# Side-chain swaps in a minibinder against an antibiotic biosynthesis monooxygenase

A histidine projects from a helix of the antibiotic biosynthesis monooxygenase of Siminovitchia fordii and meets aromatic rings on an 81-residue minibinder. Around it, the target offers a lysine-rich helical surface, flexible-looking loops and the hydrophobic side chains of neighbouring strands.

Target sequence: MYIMIRKMVVTEGNAHKVIEQFSKEGIIEKQDGFIDVTVMKEKARRGEETVVAMIRWESEDHWKNWEKSDAHLAGHRAKKEQPKPDYLLRTEVSMYTVQTIKKAAN

Starting binder: MSREELEDRIREILRRVYARDEWFPFFPLSVPASPARAIGLREFYEIAIESYRDYRDKMTPEERREFERLARELEEFVRAQ

The predicted pose of the binder on its target:
């Protein structure tokens, strides 16, 4: 299992815009090896809000195949027509290979 | 090298390079809702050339050399059409 963590810091009051973006129906949920996306919001502090998206894949190869796909290439080409939103302050991406999962006993 | 191998090698370089774009983490996972159409050879070549122009400063010297070689070889297939 392979996980991408996307952290997005926005100006206060604008987290809903990022959350809505990840909530829309799209094509990623139809990709081979996609498991789910969990979107999380931290409480606002110092005039900022933080949204984290956790994307789970069955394997690193499934994730690479998605990021090399025609859909992903077309999305990058289309993004060039859209300006970076003023409310997006900074972003961070990290990748993890799942080592273990502890499940509830009951 | 076959056309399919050239495309796959180019896609792998682009995958790594796109991940270095500070704008990449905002790239919407759910947009567009419409199924992407298969990208034909000419369109793929255009995307590759545009991406090289836009992202070459984020490539290593090795990635630039390999990308340029692969693109020249892919251009042969484009011209054969």
């Amino acid at each position: 299992m392979y996980i991408m963590i996307r952290k997005m810091v926005v100006t206060e009051g604008n987290a809903h815009k990022v959350i809505e973006q990840f909530s829309k129906e799209g094509i990623i949920e139809k990709q081979d090896g996609f498991i789910d996306v969990t979107v999380m919001k931290e409480k606002a502090r110092r005039g900022e809000e933080t949204v984290v998206a956790m994307i789970r894949w069955e394997s690193e190869d499934h994730w690479k195949n998605w990021e090399k796909s025609d859909a992903h290439l077309a999305g990058h080409r289309a993004k060039k027509e859209q300006p970076k939103p003023d409310y997006l302050l900074r972003t961070e991406v990290s990748m993890y290979t799942v080592q273990t999962i502890k499940k509830a006993a009951n | 090298m076959s056309r399919e191998e050239l495309e796959d090698r180019i896609r792998e370089i682009l995958r790594r390079v796109y991940a270095r774009d500070e704008w990449f983490p905002f790239f919407p996972l759910s947009v567009p809702a419409s199924p992407a159409r298969a990208i034909g050879l000419r369109e793929f070549y255009e995307i590759a050339i545009e991406s090289y122009r836009d992202y070459r400063d984020k490539m290593t010297p090795e990635e630039r050399r390999e990308f340029e070689r692969l693109a020249r070889e892919l251009e042969e297939f484009v011209r054969a059409q």

All structures and outcomes here come from computational prediction, and real binding may differ. Every swap is made in the binder, and each variant is compared with the parent sequence, the best design up to that point.

## Phe for Pro35

Phenylalanine in place of Pro35 is predicted to boost binding. The loop proline only grazes the target's Ile27, whereas the new ring lies against target Ala74, Gly75 and Ala78. Such small residues leave a flat patch of helix exposed, which probably suits a broad aromatic face. Binder Val31 also gains a backbone hydrogen bond with target Ile27. Phe35 joins the parent sequence.

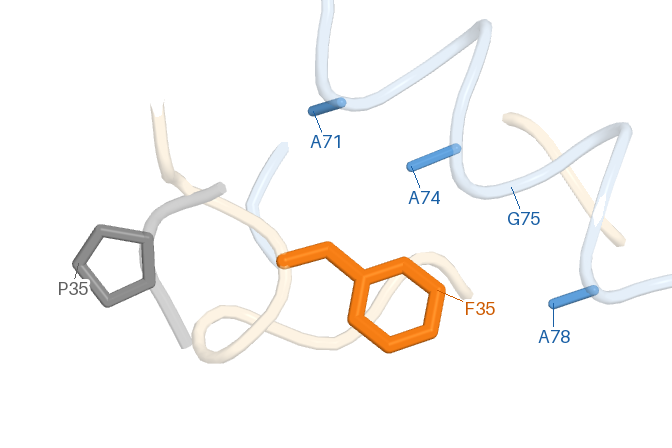
The swap of Pro35 to phenylalanine beside target Ala74, Gly75 and Ala78, with the old side chain gray, the new one orange and target residues blue. The close-ups each come from a single predicted structure, whose polar contacts are dashed; the discussion ignores those that don't recur across predictions.

## Pro for Glu22, Ser for Pro28

With proline in place of Glu22 and serine in place of Pro28, the modelled interface improves. Position 22, in a loop, keeps its backbone hydrogen bond to target Thr91, and proline may stiffen that arrangement. In the second helix, Ser28 gives up the proline's contact with target Trp66, stays against His72 and hydrogen-bonds to Arg6. Both swaps are kept, though their separate contributions are unknown.

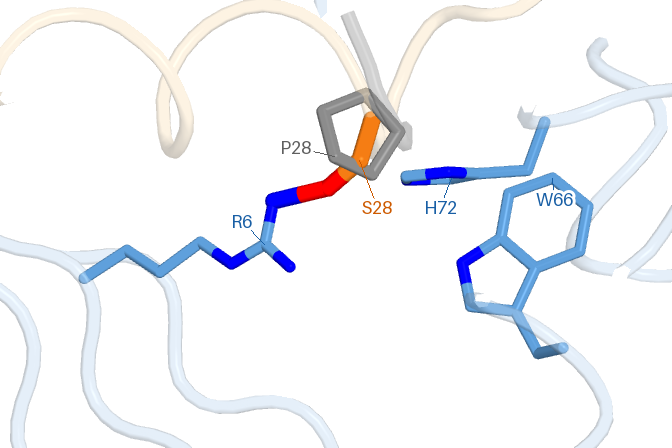
Serine replacing Pro28, with target Arg6, Trp66 and His72.

## Tyr for Arg15

Tyrosine in place of Arg15 is predicted to diminish binding sharply. The arginine, on the first helix, lies along target Lys64, Glu67 and Lys68. Removing a positive charge near Lys64 might look helpful, yet the variant cannot be placed reliably on the target. A long, flexible side chain may fit here better than a rigid ring, so Arg15 stays.

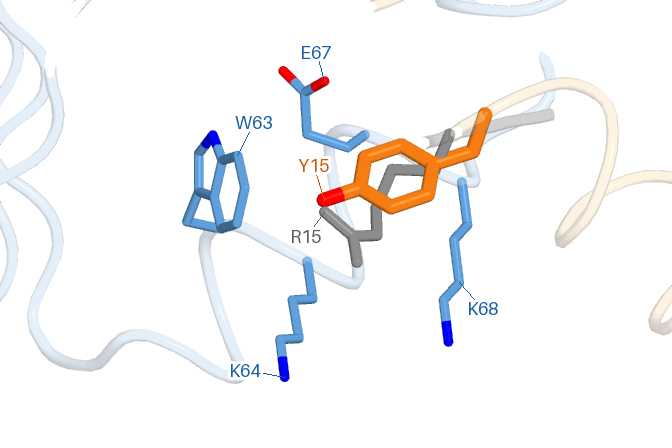
Tyrosine replacing Arg15, near target Lys64, Glu67 and Lys68.

## Tyr for Phe27

Putting tyrosine in place of Phe27 makes the modelled interaction much weaker. This second-helix ring still touches target Lys79 and now reaches Gln82. Elsewhere, binder Pro25 loses its backbone hydrogen bond to target Arg6, and binder Val31 leaves target Trp66. The added hydroxyl may shift how the binder sits in this sequence context. The swap is dropped.

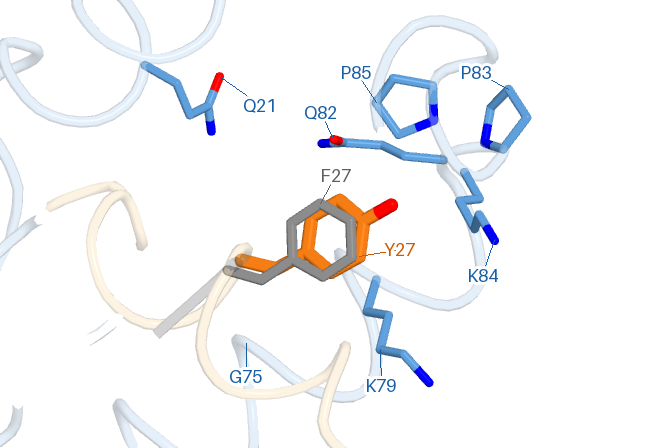
Tyrosine replacing Phe27, near target Lys79 and Gln82.

## Tyr for Arg15, Leu for Ser28, Val for Ala36

A variant with tyrosine in place of Arg15, leucine in place of Ser28 and valine in place of Ala36 is predicted to bind far more weakly. Its position on the target is uncertain. Leucine lacks the hydroxyl that serine offers target Arg6, and valine adds bulk to a loop beside target Ile27. Tyr15 was damaging alone, however, so the other swaps cannot be judged. None is kept.

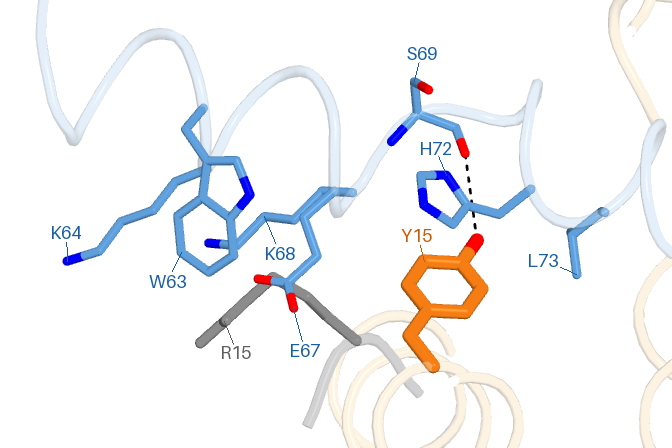
Tyrosine replacing Arg15, with target Trp63, Lys64, Glu67 and Lys68.

## Ile for Arg11, Tyr for Phe26, Ala for Arg37

With isoleucine in place of Arg11, tyrosine in place of Phe26 and alanine in place of Arg37, the modelled interface deteriorates badly. No dependable arrangement emerges. In the parent sequence, Phe26 rests on target Met8, Pro85 and Leu88, while Arg37 hardly reaches the target. Arg11 forms a salt bridge with target Asp70 and a hydrogen bond to the Lys68 backbone. Isoleucine can do neither, making it a plausible culprit. The variant is discarded.

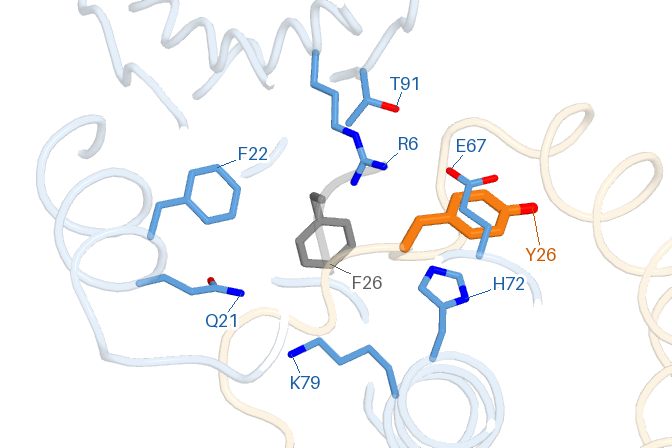
Tyrosine replacing Phe26, overlaid on the parent's pose with target Arg6, Gln21, Phe22 and Lys79.

## Arg for Ser28, Asn for Ile39, Asp for Glu50

Arginine in place of Ser28, asparagine in place of Ile39 and aspartate in place of Glu50 are together predicted to diminish binding greatly. The docking is too uncertain to read. Arg28 would bring positive charge toward target Arg6, Asn39 would shrink the nonpolar surface against Asp70, and Asp50 would shorten the third helix's reach to Arg77. Any of these could contribute, and the parent sequence stands.

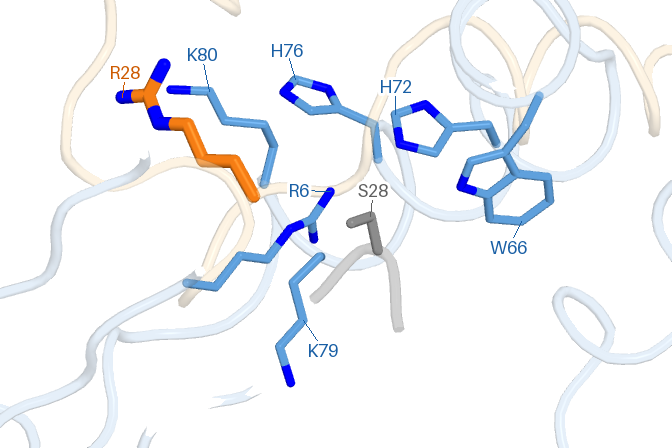
Arginine replacing Ser28, overlaid on the parent's pose with target Arg6, Trp66 and His72.

## His for Leu14, Arg for Asp21, Gly for Leu29

With histidine in place of Leu14, arginine in place of Asp21 and glycine in place of Leu29, the modelled interaction gets far weaker. The binder finds no convincing placement. Leu14 and Asp21 only brush the target, but Leu29 nestles against its Arg6, Phe22 and Ile55. Glycine would remove that hydrophobic filling and loosen the loop, a possible cause of the decline. All three swaps are dropped.

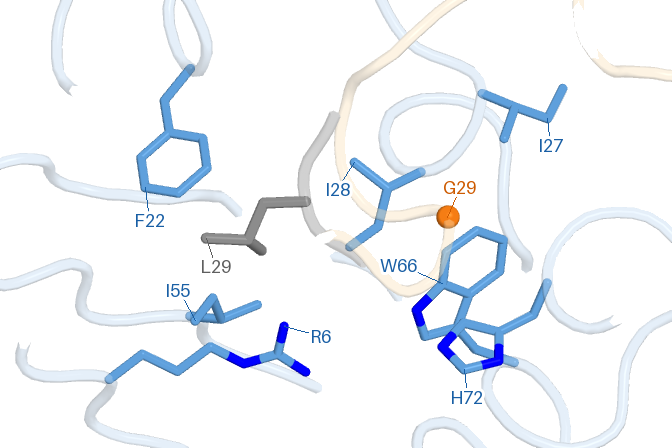
Glycine replacing Leu29, overlaid on the parent's pose with target Arg6, Phe22 and Ile55.

## Asp for Arg15, Trp for Val31, Ile for Ala36

Aspartate in place of Arg15, tryptophan in place of Val31 and isoleucine in place of Ala36 give a variant predicted to bind much more weakly. Its contacts cannot be trusted. Val31 sits among target Ile27, Trp66 and Gly75, where tryptophan may be too large, and Ile36 could also crowd target Ile27. Asp15 would bring a short acid near target Glu67. The parent sequence is unchanged.

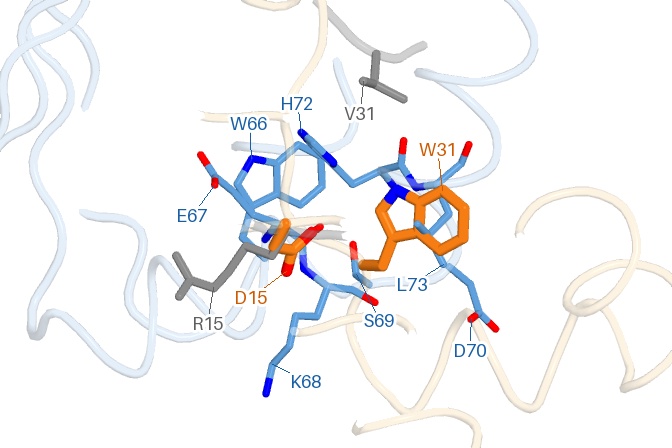
Tryptophan replacing Val31 and aspartate replacing Arg15, overlaid on the parent's pose with target Trp66, Glu67 and Lys68.

## Ile for Ala19, Tyr for Phe26, Arg for Ala33

The combination of isoleucine in place of Ala19, tyrosine in place of Phe26 and arginine in place of Ala33 is predicted to boost binding. Ala19 has no consistent partner, whereas isoleucine reaches from the first helix to the hydrophobic target residues Val93 and Met95. Tyr26 keeps target Pro85 and Leu88 while trading Met8 for Lys79 and Lys84. Arg33 turns a glancing loop contact into salt bridges with target Glu25 and Glu29 and a hydrogen bond to the Gly26 backbone, despite nearby Lys30.

All three are carried forward and share the credit. Tyr26 appeared in an earlier unsuccessful group, which shows how companion swaps can obscure an acceptable one.

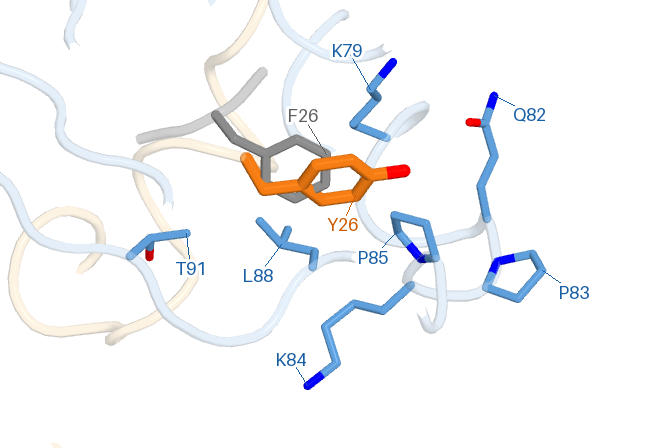
Tyrosine replacing Phe26, with target Lys79, Lys84, Pro85 and Leu88.

## Tyr for Phe24, Val for Pro25, Tyr for Phe27

With tyrosine in place of Phe24, valine in place of Pro25 and tyrosine in place of Phe27, the binder is predicted to bind more tightly. All lie in the second helix. Tyr24 retains target Met4 and Val93, leaves His72 and hydrogen-bonds to Glu67. Val25 stays on the target's strands, exchanging Glu92 for the more hydrophobic Met8.

Tyr27 touches target His76, Lys79 and Lys80, just as the phenylalanine does, so these contacts do not explain why a swap that hurt alone is now acceptable. Its changed neighbours may matter. All three enter the parent sequence.

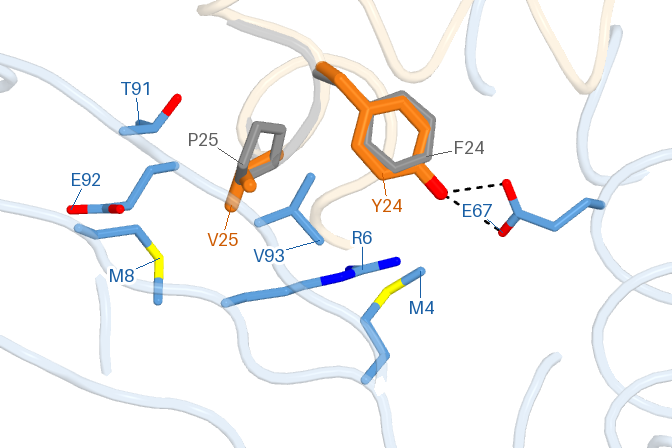
Valine replacing Pro25 and tyrosine replacing Phe24, with target Met4, Met8, Glu67 and Val93.

## Gln for Leu14, Gln for Trp23, Thr for Ile47

Glutamine in place of Leu14, glutamine in place of Trp23 and threonine in place of Ile47 make the modelled interface deteriorate severely. No reliable complex is found. Trp23 spreads across target Lys84 and the stretch from Leu88 to Thr91, Ile47 covers target Leu73 and Arg77, and Leu14 skims Leu73. Each swap makes a hydrophobic position more polar, probably sacrificing packing at the interface or within the binder. None is retained.

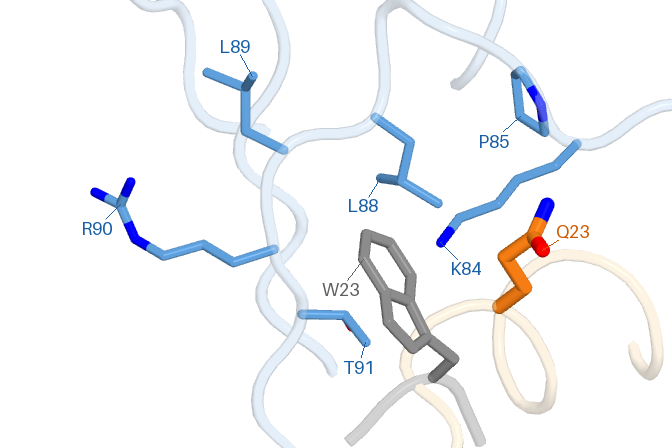
Glutamine replacing Trp23, with target Lys84, Leu88, Arg90 and Thr91.

## Arg for Glu12, Phe for Tyr27, Gln for Ser30

Arginine in place of Glu12, phenylalanine in place of Tyr27 and glutamine in place of Ser30 are predicted to diminish binding steeply. The binder's placement becomes doubtful. Glu12, on the first helix, forms a salt bridge with target Lys68, which arginine would be expected to repel. Phe27 removes a hydroxyl, and Gln30 enlarges a loop residue with little target contact. The parent sequence stays.

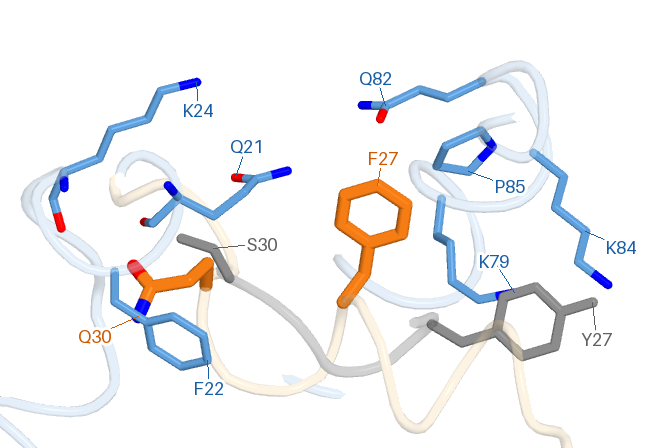
Phenylalanine replacing Tyr27 and glutamine replacing Ser30, near target Gln21, Lys79 and Gln82.

## Phe for Glu12, Phe for Tyr27, Glu for Ile39

With phenylalanine in place of both Glu12 and Tyr27, and glutamate in place of Ile39, the modelled interaction gets much weaker. Again the pose is unresolved. Phe12 cannot pair with target Lys68, and Glu39 would put an acid beside target Asp70. This variant and the previous one both remove Glu12 and Tyr27, so those effects cannot be separated. It is set aside.

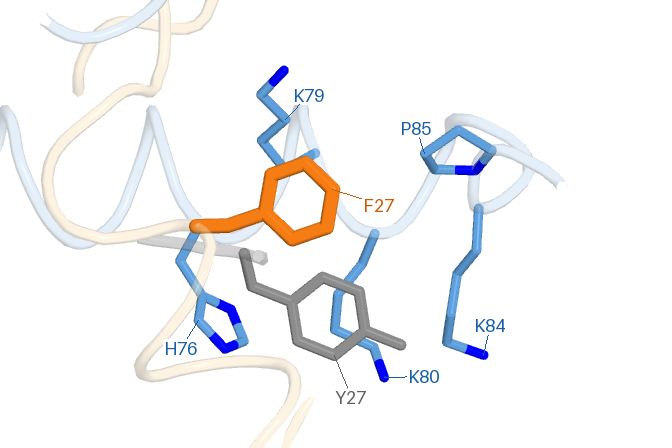
Phenylalanine replacing Tyr27, overlaid on the parent's pose with target His76, Lys79 and Lys80.

## Ile for Val31

Isoleucine in place of Val31 leaves predicted binding about the same. It preserves the backbone hydrogen bond with target Ile27 and the packing against Ile27, Trp66 and Gly75, while exchanging Ala71 for His72. The site appears to accept a slightly larger branched side chain without rewarding it. Val31 remains.

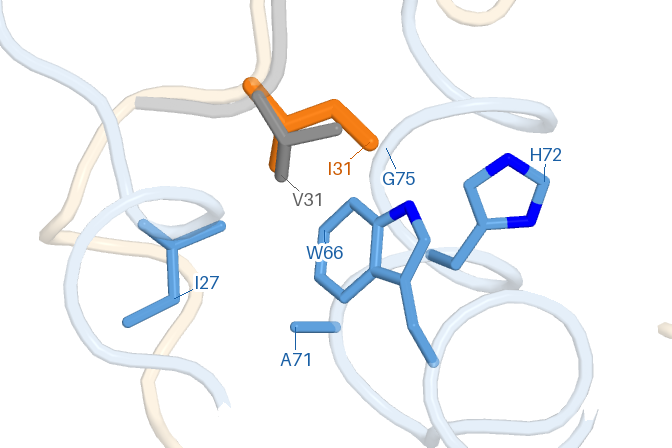
Isoleucine replacing Val31, with target Ile27, Trp66, His72 and Gly75.

## Ala for Arg15, Thr for Ile19, Glu for Asp54

A variant carrying alanine in place of Arg15, threonine in place of Ile19 and glutamate in place of Asp54 is predicted to bind far more weakly. Ala15 keeps only target Glu67. Thr19 hydrogen-bonds to that glutamate but abandons target Trp63, Val93 and Met95. Glu54 moves its salt bridge from target Lys80 to Lys79 and hydrogen-bonds to His76. Binder Tyr24 and Val25 also lose some strand contacts. The new polar bonds apparently fail to repay the lost packing, and the swaps are dropped.

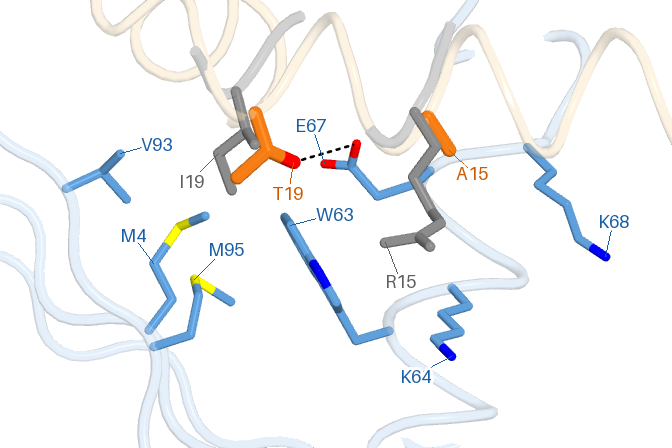
Alanine replacing Arg15 and threonine replacing Ile19, with target Trp63, Glu67, Val93 and Met95.

## Phe for Ile19, Leu for Ile39

With phenylalanine in place of Ile19 and leucine in place of Ile39, the modelled interface holds roughly steady. Phe19 covers the same target Trp63, Val93 and Met95. Leu39 keeps the backbone hydrogen bond and packing with target Asp70 and adds Leu73. Hydrophobic character seems to matter more than exact shape at these positions. The parent sequence is retained.

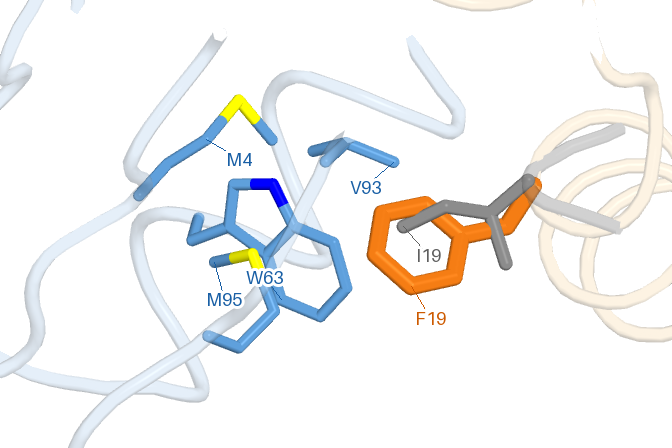
Phenylalanine replacing Ile19, with target Trp63, Val93 and Met95.

## Lys for Arg15, Ala for Pro22, Asp for Tyr55

Lysine in place of Arg15, alanine in place of Pro22 and aspartate in place of Tyr55 are predicted to diminish binding heavily. The variant has no well-defined position. Lysine preserves the charge at position 15 but lacks arginine's flat tip, and alanine may loosen the loop beside target Thr91. Aspartate removes a third-helix ring that hydrogen-bonds to target His76 and leans on Lys80. The cause cannot be isolated, and none is kept.

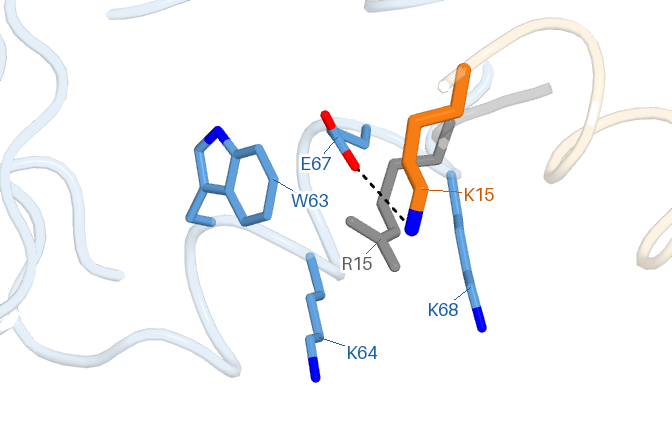
Lysine replacing Arg15, with target Lys64, Glu67 and Lys68.

## What this target wants from a binder

The best design carries Ile19, Pro22, Tyr24, Val25, Tyr26, Tyr27, Ser28, Arg33 and Phe35. It is predicted to bind far more tightly than the starting binder, with a confidently modelled interface.

Final binder: MSREELEDRIREILRRVYIRDPWYVYYSLSVPRSFARAIGLREFYEIAIESYRDYRDKMTPEERREFERLARELEEFVRAQ

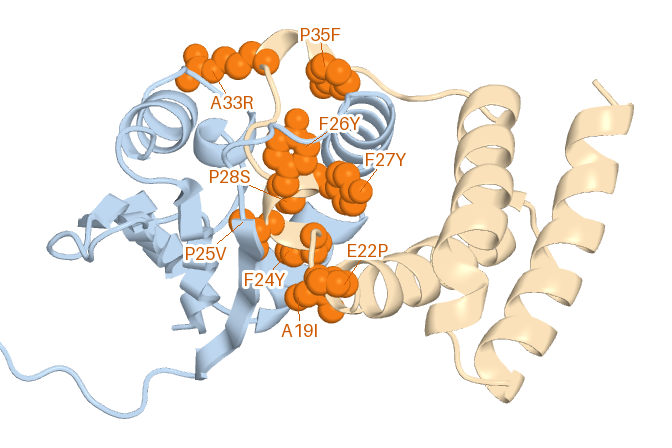
The whole final complex, with the target pale blue, the binder pale orange and side chains that differ from the start shown as orange spheres.

The predictions favor a hydrophobic and aromatic centre. Binder positions 19 and 23 to 25 cover the target's strands, while Tyr26 and Tyr27 lie against the region around target Lys79. Small, polar Ser28 meets target Arg6 and His72. Aliphatic side chains suit positions 29, 31, 39 and 47. An aromatic ring at 35, over the target's alanine and glycine patch, is the one gain traced to a single swap.

Around this centre, the predictions favor complementary charges: binder Arg11 with target Asp70, Glu12 with Lys68, Arg33 with Glu25 and Glu29, Glu46 and Glu50 with Arg77, and Asp54 with Lys80. Binder Arg15 is worth keeping despite the neighbouring target lysine, since every variant replacing it fares much worse, though only tyrosine is tested alone.

The modelled results argue against stripping hydrophobic side chains from the interface, breaking its salt bridges or forcing much larger residues into positions 28 and 31. These warnings rest on grouped swaps and remain tentative. Tyrosine at 27, unfavorable in one background and part of the best design in another, shows that each side chain must be judged with its neighbours.